# Editing an antibody against a stress responsive A/B barrel protein

The target, a stress responsive A/B barrel domain-containing protein: MITHIVFFKLMDRSSRNIEKARDVLLSMSGKIPQLRHLEVGVDVLRSERSYDLALVTKFDSLEDLQAYQAHPVHVDVTKYIASVIESAVAVDYESEI

The starting antibody Fv: VH: QVQLLESGAVLARPGTSVKISCKASGFTFTPRGMHWVKQRPGQGLEWIGGNDPDSDEPMYDPKFQGRVTITADTSTSTVFMELSSLRSEDTAVYYCARERRQSFQYWGQGTLVTVSS VL: DIQMTQSPSSLSASVGDRVTITCKASQDILLGLSWYQQKPEKAPKSLIYYGFLLRDGVPSRFSGSGSGTDYTLTISSLQPEDFATYYCLQSNSPPYTFGGGTKVEIK

This is the structural model for those sequences.
Amino acid sequence: MITHIVFFKLMDRSSRNIEKARDVLLSMSGKIPQLRHLEVGVDVLRSERSYDLALVTKFDSLEDLQAYQAHPVHVDVTKYIASVIESAVAVDYESEI
Amino acid sequence: QVQLLESGAVLARPGTSVKISCKASGFTFTPRGMHWVKQRPGQGLEWIGGNDPDSDEPMYDPKFQGRVTITADTSTSTVFMELSSLRSEDTAVYYCARERRQSFQYWGQGTLVTVSS
Amino acid sequence: DIQMTQSPSSLSASVGDRVTITCKASQDILLGLSWYQQKPEKAPKSLIYYGFLLRDGVPSRFSGSGSGTDYTLTISSLQPEDFATYYCLQSNSPPYTFGGGTKVEIK
């Protein structure tokens, strides 16, 4: 199993814009067959090194992760997210079966 | 359940002022996210002003700047709109609305203001 | 100020027809677009927010699409209760601006 984690930092870090980005990311729920797990968390610590949102997703394989990334629903969501983020960082790792 | 209840219809003369109210219930009231919308008879919707969800200060459409004042009384969960120097084109239904997620999710029933000599 | 161009201003349709209504913003509104239905002598009803997210209790025949400057409301199979006037609203940047409205009438 592959775990795909992305942290996002928004250009405008207001609670309103963070909530909107969270809602848009969560809109993928139930719409992408390869997406085994979807979690979107809002940072609660707000420290100097904190990002604003965490996306945690799980897939059966790297092939399924690539299918997710190419899915029209994901493409539309990332078009919006790309327009509002300052930066994003990602980690992809193998998880136990 | 969320409800917005507006004050009753008003008949006013040109050059006077009107103050209408919107009483909120079913949520923890603040003026944040409260807006006013105008609709002339047979016409479309027109934003007058209000507080976005992140601001205690109301904003106004420039067309109404200087003639409109939006205030609130948190102890009575009520938002007010006062429109001064009334003209015949101010004859309209005035709606209060609550903004959530960049949309007006809840609306009052509308207050008809009639301006006539 | 952001101008919203809504089209058509009116249309005639039959029950069961697919209806599309468009709003074009004069600049990017970043999914800050919502759709409303209004029946005569009634307050508007919220249908869609963030350009495409359906309000709870709104029938699934309503859908929103688009991004940036171009947004569409679709009614997949028009029902008798859907004859109304529809408005878009941009609330990304003040002053908030409505489209001019689309009156959907029975053919």
């Amino acid at each position: 199993m592959i775990t795909h984690i992305v942290f996002f930092k928004l250009m405008d870090r207001s609670s309103r814009n963070i909530e909107k980005a969270r809602d848009v990311l969560l809109s993928m729920s139930g719409k992408i067959p390869q997406l085994r797990h979807l979690e979107v968390g809002v940072d609660v610590l707000r420290s100097e090194r904190s990002y604003d949102l965490a996306l945690v997703t799980k897939f059966d394989s790297l092939e399924d992760l690539q299918a997710y990334q190419a899915h029209p629903v994901h493409v539309d969501v990332t078009k919006y997210i790309a327009s509002v983020i300052e930066s994003a960082v990602a980690v992809d790792y193998e998880s136990e079966i | 359940q969320v409800q917005l209840l507006e004050s009753g219809a008003v008949l006013a003369r040109p050059g006077t002022s009107v103050k209408i109210s919107c009483k909120a219930s079913g949520f923890t009231f603040t003026p944040r996210g409260m807006h006013w919308v105008k609709q002339r008879p047979g016409q479309g919707l027109e934003w007058i002003g209000g507080n976005d969800p992140d601001s205690d200060e109301p904003m106004y459409d420039p067309k109404f700047q200087g003639r409109v004042t939006i205030t609130a009384d948190t102890s009575t969960s009520t938002v007010f709109m006062e429109l001064s120097s009334l003209r015949s084109e101010d004859t309209a239904v005035y709606y209060c609305a609550r903004e959530r997620r960049q949309s007006f999710q809840y609306w009052g029933q509308g207050t008809l203001v009639t301006v006539s000599s | 100020d952001i101008q919203m161009t809504q089209s058509p201003s009116s249309l005639s349709a039959s029950v069961g027809d697919r209806v599309t209504i468009t709003c074009k913003a004069s600049q990017d509104i970043l999914l800050g677009l919502s759709w409303y239905q209004q029946k005569p002598e009634k307050a508007p009803k919220s249908l869609i927010y963030y350009g495409f997210l359906l309000r709870d209790g709104v029938p699934s025949r309503f859908s929103g699409s688009g991004s940036g400057t171009d947004y569409t409301l679709t009614i997949s199979s028009l029902q008798p209760e859907d004859f109304a006037t529809y408005y878009c609203l941009q609330s990304n940047s003040p002053p908030y601006t409505f489209g001019g409205g689309t009156k959907v009438e029975i053919k």

The site is mostly helical. The target's R16, E19, K20 and D23 form a charged patch, with V24, S27, Y80, S83 and V84 nearby. Antibody residues are marked heavy or light and numbered sequentially along each chain; unmarked residues are the target's.

Every structure, gain, loss and tie here is computed, not measured. Each step edits the best design so far, the incumbent, and is compared with it.

## Step 1: heavy P53H + heavy D54L + light Y96S

Heavy P53 rests against R16, heavy D54 grazes S14 and R16, and light Y96 hydrogen-bonds to R16. What happens when all three change?

Result: A large predicted loss, with no reliable binding geometry. Removing an acid and a hydrogen-bonding ring from around the arginine may be costly, though the edits cannot be separated.

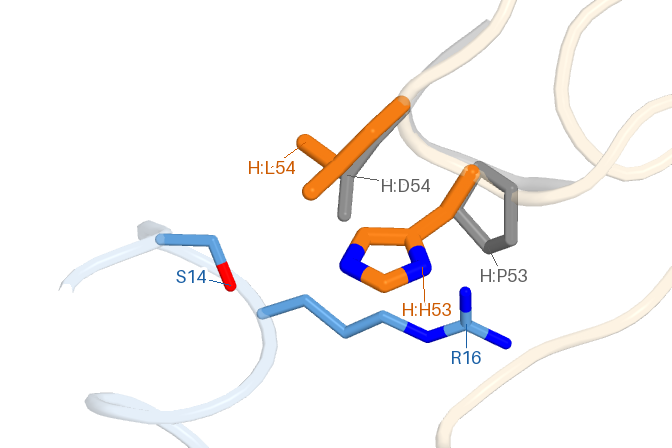
Heavy P53H and D54L near S14 and R16, laid onto the incumbent's pose, with old side chains gray, new ones orange and target residues blue. The close-ups each come from a single predicted structure, whose polar contacts are dashed; some don't hold up in repeat predictions, and the text doesn't count them.

## Step 2: light L31I + light S91H

Light L31 lies against Y80, while light S91 only brushes R16. How do a reshaped hydrophobe and a new ring fare?

Result: The pair is predicted to be deleterious, and the antibody's placement becomes uncertain. Isoleucine's earlier branch may fit Y80 poorly, or histidine may crowd R16.

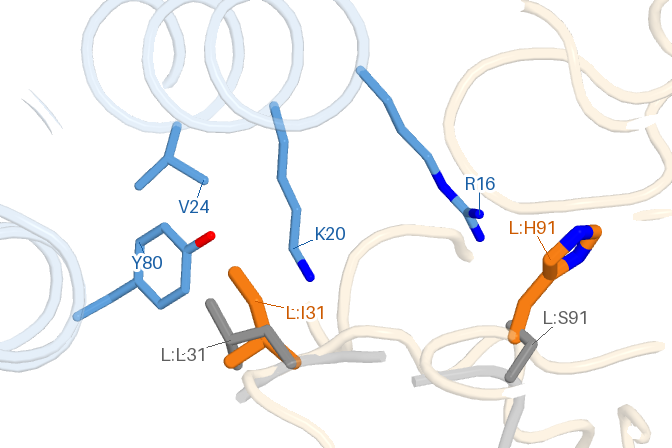
Light L31I and S91H with R16, K20, V24 and Y80.

## Step 3: heavy D52E + heavy Q102P + light L30M

Heavy D52 is at the edge of R16. Heavy Q102 hydrogen-bonds to K20, as does the backbone of light L30. What do these edits do?

Result: They bring a large predicted loss and no dependable model of the complex. Proline is one suspect, since it lacks glutamine's amide and constrains the loop.

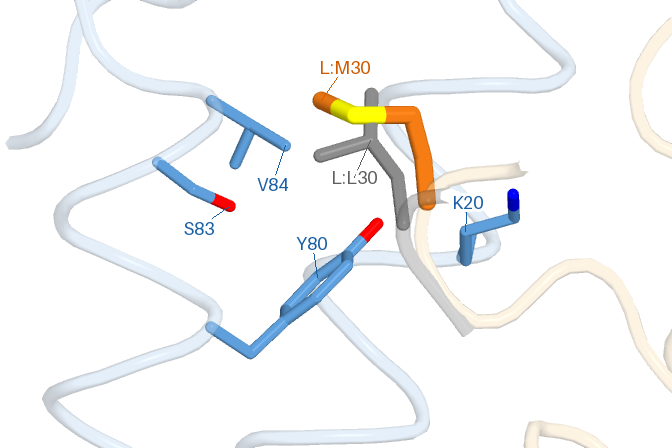
Light L30M with K20, Y80, S83 and V84.

## Step 4: light P94S

Light P94, in CDR-L3, has no lasting contact with the target. What does serine do here?

Result: The edit is predicted to be neutral and is not kept. Serine makes no steady contact either. Nearby, light Y96 loses its hydrogen bond to R16, apparently at little cost.

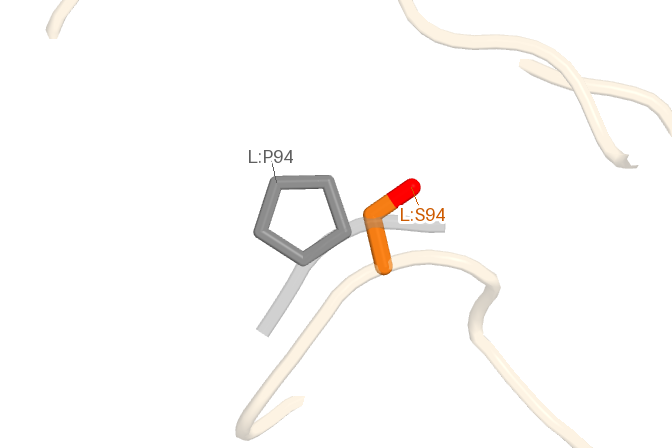
Light P94S, with no target residue close enough to draw.

## Step 5: light L53F

Light L53, in CDR-L2, just reaches S27. What follows from an aromatic ring in its place?

Result: A predicted gain makes this the new incumbent. Phenylalanine lies against D23, V24 and S27, so its broad face probably covers helix surface that leucine leaves open. Elsewhere, heavy D54 gains a salt bridge to R16, and light Y96 loses its hydrogen bond.

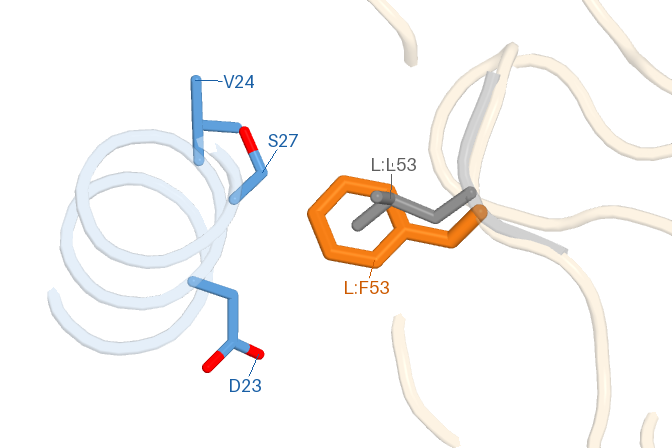
Light L53F with D23, V24 and S27.

## Step 6: heavy D52G + light Y50A

In this incumbent, heavy D52 forms a salt bridge with R16 and light Y50 leans on K20. What if both shrink?

Result: The pair is predicted to be strongly deleterious, leaving the docking unresolved. A charge partner and a packing surface vanish together, and either could matter.

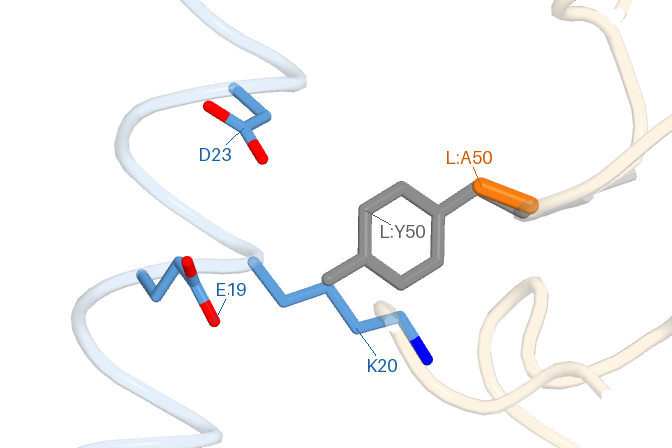
Light Y50A near E19, K20 and D23, laid onto the incumbent's pose.

## Step 7: heavy D52W + light L30W + light L31I

Heavy D52 pairs with R16, the light L30 backbone bonds to K20, and light L31 meets Y80. How does the site respond to two tryptophans and an isoleucine?

Result: The predicted loss is large, and no trustworthy arrangement emerges. The bulky rings may not fit, but light L31I, shared with step 2, could also contribute.

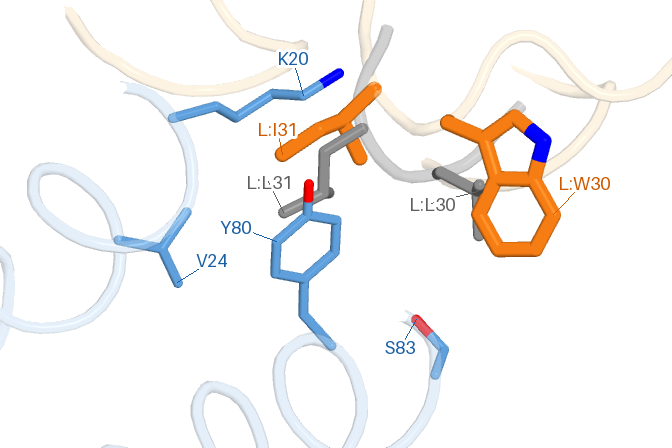
Light L30W and L31I with K20, V24, Y80 and S83.

## Step 8: heavy D52Q + heavy P53E + light L30Y

Heavy D52 has its salt bridge to R16, heavy P53 now lacks a steady contact, and light L30 holds K20 through its backbone. Where does this combination lead?

Result: It is predicted to be beneficial, and all three edits enter the incumbent. Light Y30 keeps the backbone bond and adds packing against S83 and V84. Heavy Q102 settles against R16 and K20, and the light S91 backbone bonds to R16.

These additions plausibly outweigh the costs: heavy Q52 only skims R16, heavy D54 also loses its salt bridge, and heavy E53 sits near the like-charged E19. No single edit can take the credit.

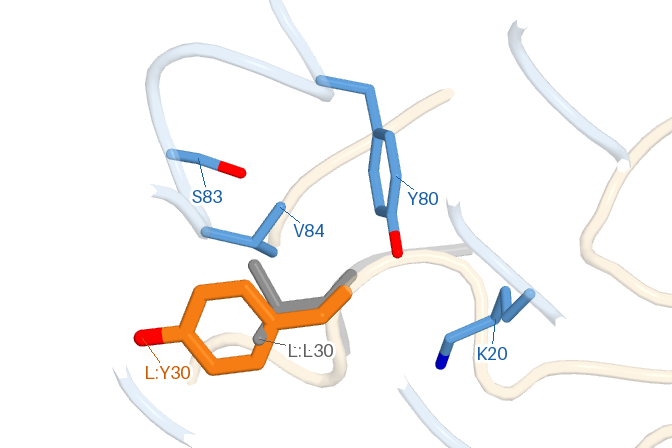
Light L30Y with K20, Y80, S83 and V84.

## Step 9: heavy R101H + light F53Y

Heavy R101 forms a salt bridge with D23, and light F53 covers D23, V24 and S27. What comes of shortening one and adding a hydroxyl to the other?

Result: The pair gives a predicted gain and is carried forward. Light Y53 hydrogen-bonds to the D23 backbone while still lying against D23 and S27, and light F52 picks up V24. Heavy D54 and heavy Q102 gain bonds to the backbones of S15 and R16, respectively. Heavy H101 makes only glancing contact with E19 and D23. The new hydrogen bonds may more than repay the lost salt bridge, though neither edit is tested alone.

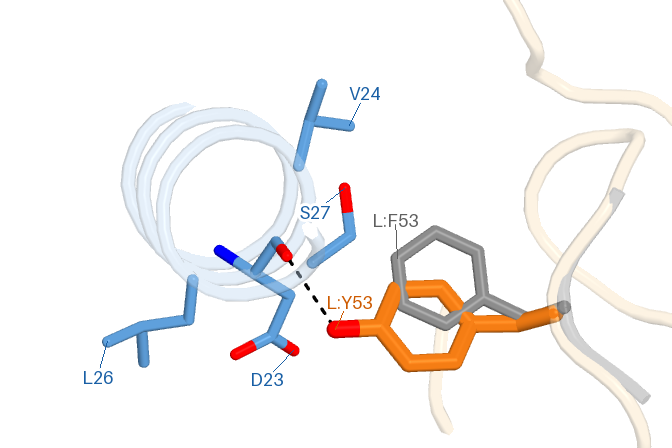
Light F53Y with D23, V24, L26 and S27.

## Step 10: light Y50Q

Light Y50 now rests on both K20 and D23. How does a flexible amide compare?

Result: A large predicted loss follows, with no convincing fit to the target. Glutamine can hydrogen-bond, but probably cannot replace the ring's flat surface against these side chains.

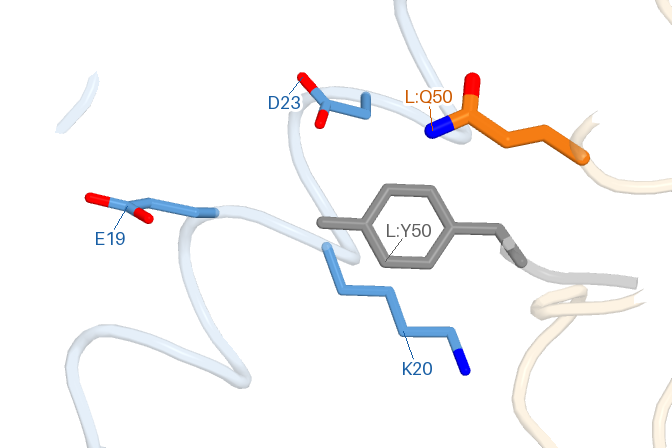
Light Y50Q with E19, K20 and D23.

## Step 11: heavy D54E + light Y30I + light Y50D

Heavy D54 hydrogen-bonds to S15 and to the S15 and R16 backbones. Light Y30 contacts K20, S83 and V84, and light Y50 spans K20 and D23. What do a longer acid and two smaller side chains bring?

Result: Together they are predicted to be strongly deleterious, and the binding mode is uncertain. Two packing rings are gone, and light D50 may also repel D23.

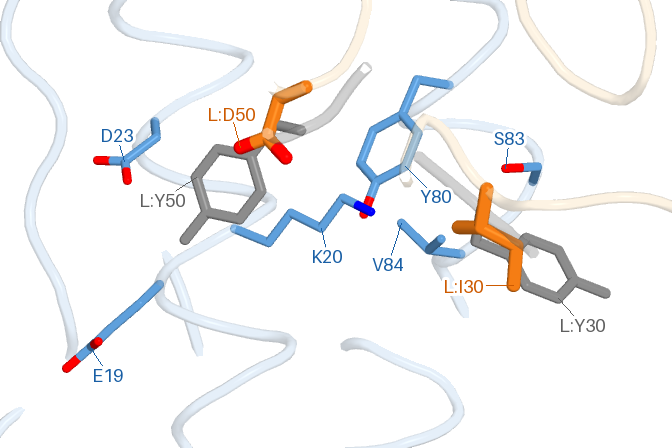
Light Y30I and Y50D with E19, K20, D23, Y80, S83 and V84.

## Step 12: heavy E99K + light Y30W + light Y50D

Heavy E99 forms a salt bridge with R16, light Y30 reaches S83 and V84, and light Y50 lies over K20 and D23. What is the effect of a charge reversal, a larger ring and a new acid?

Result: The variant shows a large predicted loss and cannot be placed reliably. Lysine would face a positive arginine, but the missing light Y50 ring might alone be enough.

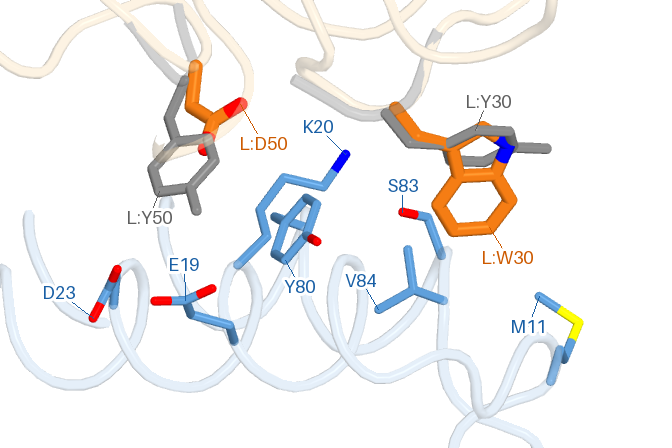
Light Y30W and Y50D near M11, E19, K20, D23, Y80, S83 and V84, laid onto the incumbent's pose.

## Step 13: light Y50S

Light Y50 sets its ring against K20 and D23. What happens with serine, which also bears a hydroxyl?

Result: Serine is predicted to be strongly deleterious, with no well-defined complex. Its short side chain presumably leaves the ring's space empty.

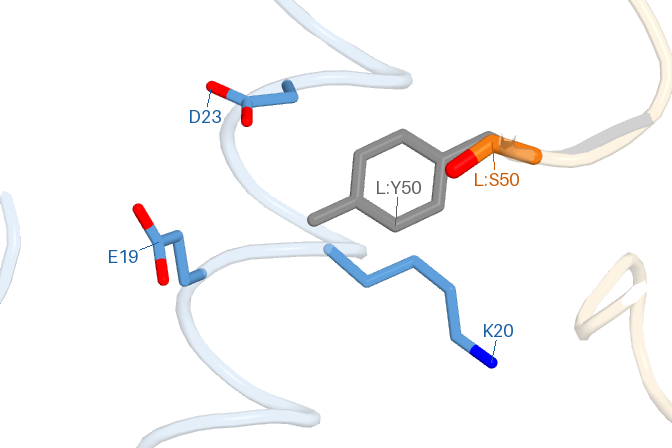
Light Y50S near E19, K20 and D23, laid onto the incumbent's pose.

## Step 14: heavy D54E

Heavy D54 lies against R16 and hydrogen-bonds to S15 and the backbone of both residues. What difference does one more methylene make?

Result: This is a predicted loss. Glutamate still lies against R16 and gains a salt bridge to it, but gives up aspartate's hydrogen bonds. Heavy Q102 also loses its bond to the R16 backbone. The shorter acid seems better sized to meet the backbone at the start of this helix.

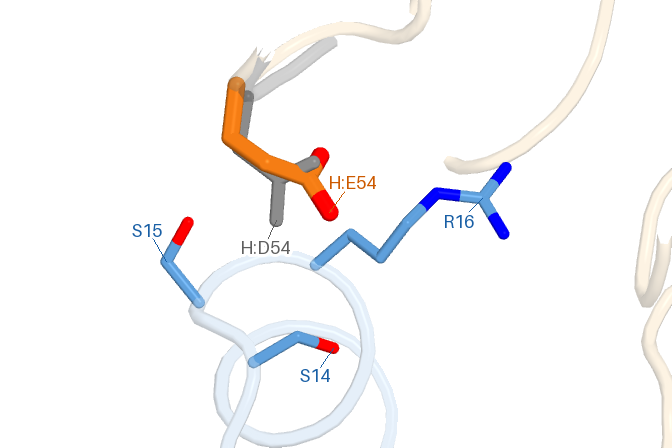
Heavy D54E with S14, S15 and R16.

## Step 15: light Y50R

Light Y50 sits between the positive K20 and the negative D23. How does arginine fare there?

Result: The predicted loss is large, and the antibody's position is again in doubt. Arginine could pair with D23 but may repel K20. Like every other replacement tried here, it lacks an aromatic ring, the likeliest common cause.

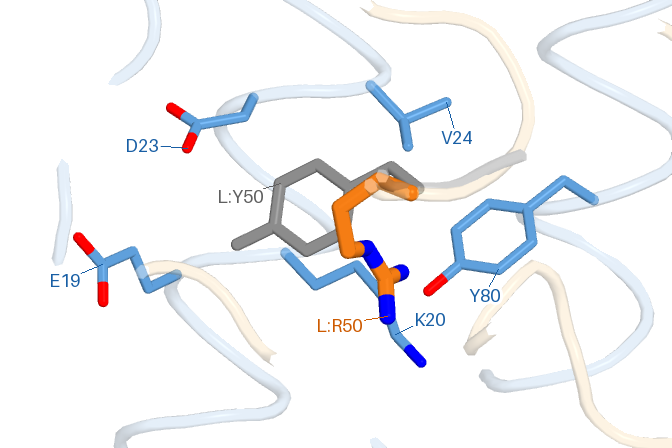
Light Y50R near E19, K20, D23, V24 and Y80, laid onto the incumbent's pose.

## What this target wants from a binder

The best design comes from step 9 and carries heavy D52Q + P53E + R101H and light L30Y + L53Y. It shows a large predicted gain over the start, and its interface is modelled with confidence.

Its sequence: VH: QVQLLESGAVLARPGTSVKISCKASGFTFTPRGMHWVKQRPGQGLEWIGGNQEDSDEPMYDPKFQGRVTITADTSTSTVFMELSSLRSEDTAVYYCARERHQSFQYWGQGTLVTVSS VL: DIQMTQSPSSLSASVGDRVTITCKASQDIYLGLSWYQQKPEKAPKSLIYYGFYLRDGVPSRFSGSGSGTDYTLTISSLQPEDFATYYCLQSNSPPYTFGGGTKVEIK

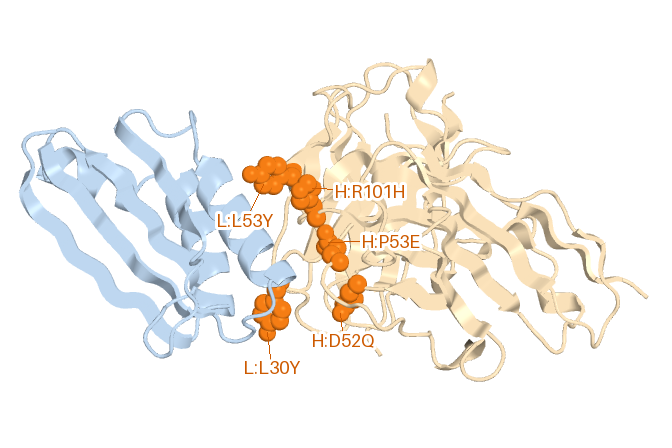
The final complex, target pale blue and antibody pale orange, with side chains that differ from the start as orange spheres.

The predictions favor a light chain that lays aromatic rings along the helices. Tyrosine at light 50, over K20 and D23, has the clearest support. Light 53 prefers a ring to leucine, and tyrosine there also bonds to the D23 backbone. Light Y30 covers S83 and V84, light F52 covers V24 and S27, and light L31 meets Y80, though these are not tested singly.

Around R16, the predictions favor well-placed polar groups: the short aspartate at heavy 54 for the backbone, heavy E99 for a salt bridge, and heavy Q102 for hydrogen bonds to R16, N17 and K20. Heavy Q52, the light S91 backbone and light Y96 complete the arginine's surroundings in the final model.

The models argue against removing the light 50 ring or lengthening heavy D54. More tentatively, since these appear only in combinations, they disfavor light L31I, heavy Q102P and heavy E99K. A salt bridge is no guarantee on this charged site: both steps 8 and 9 give one up and bring predicted gains, while step 14 adds one and brings a predicted loss.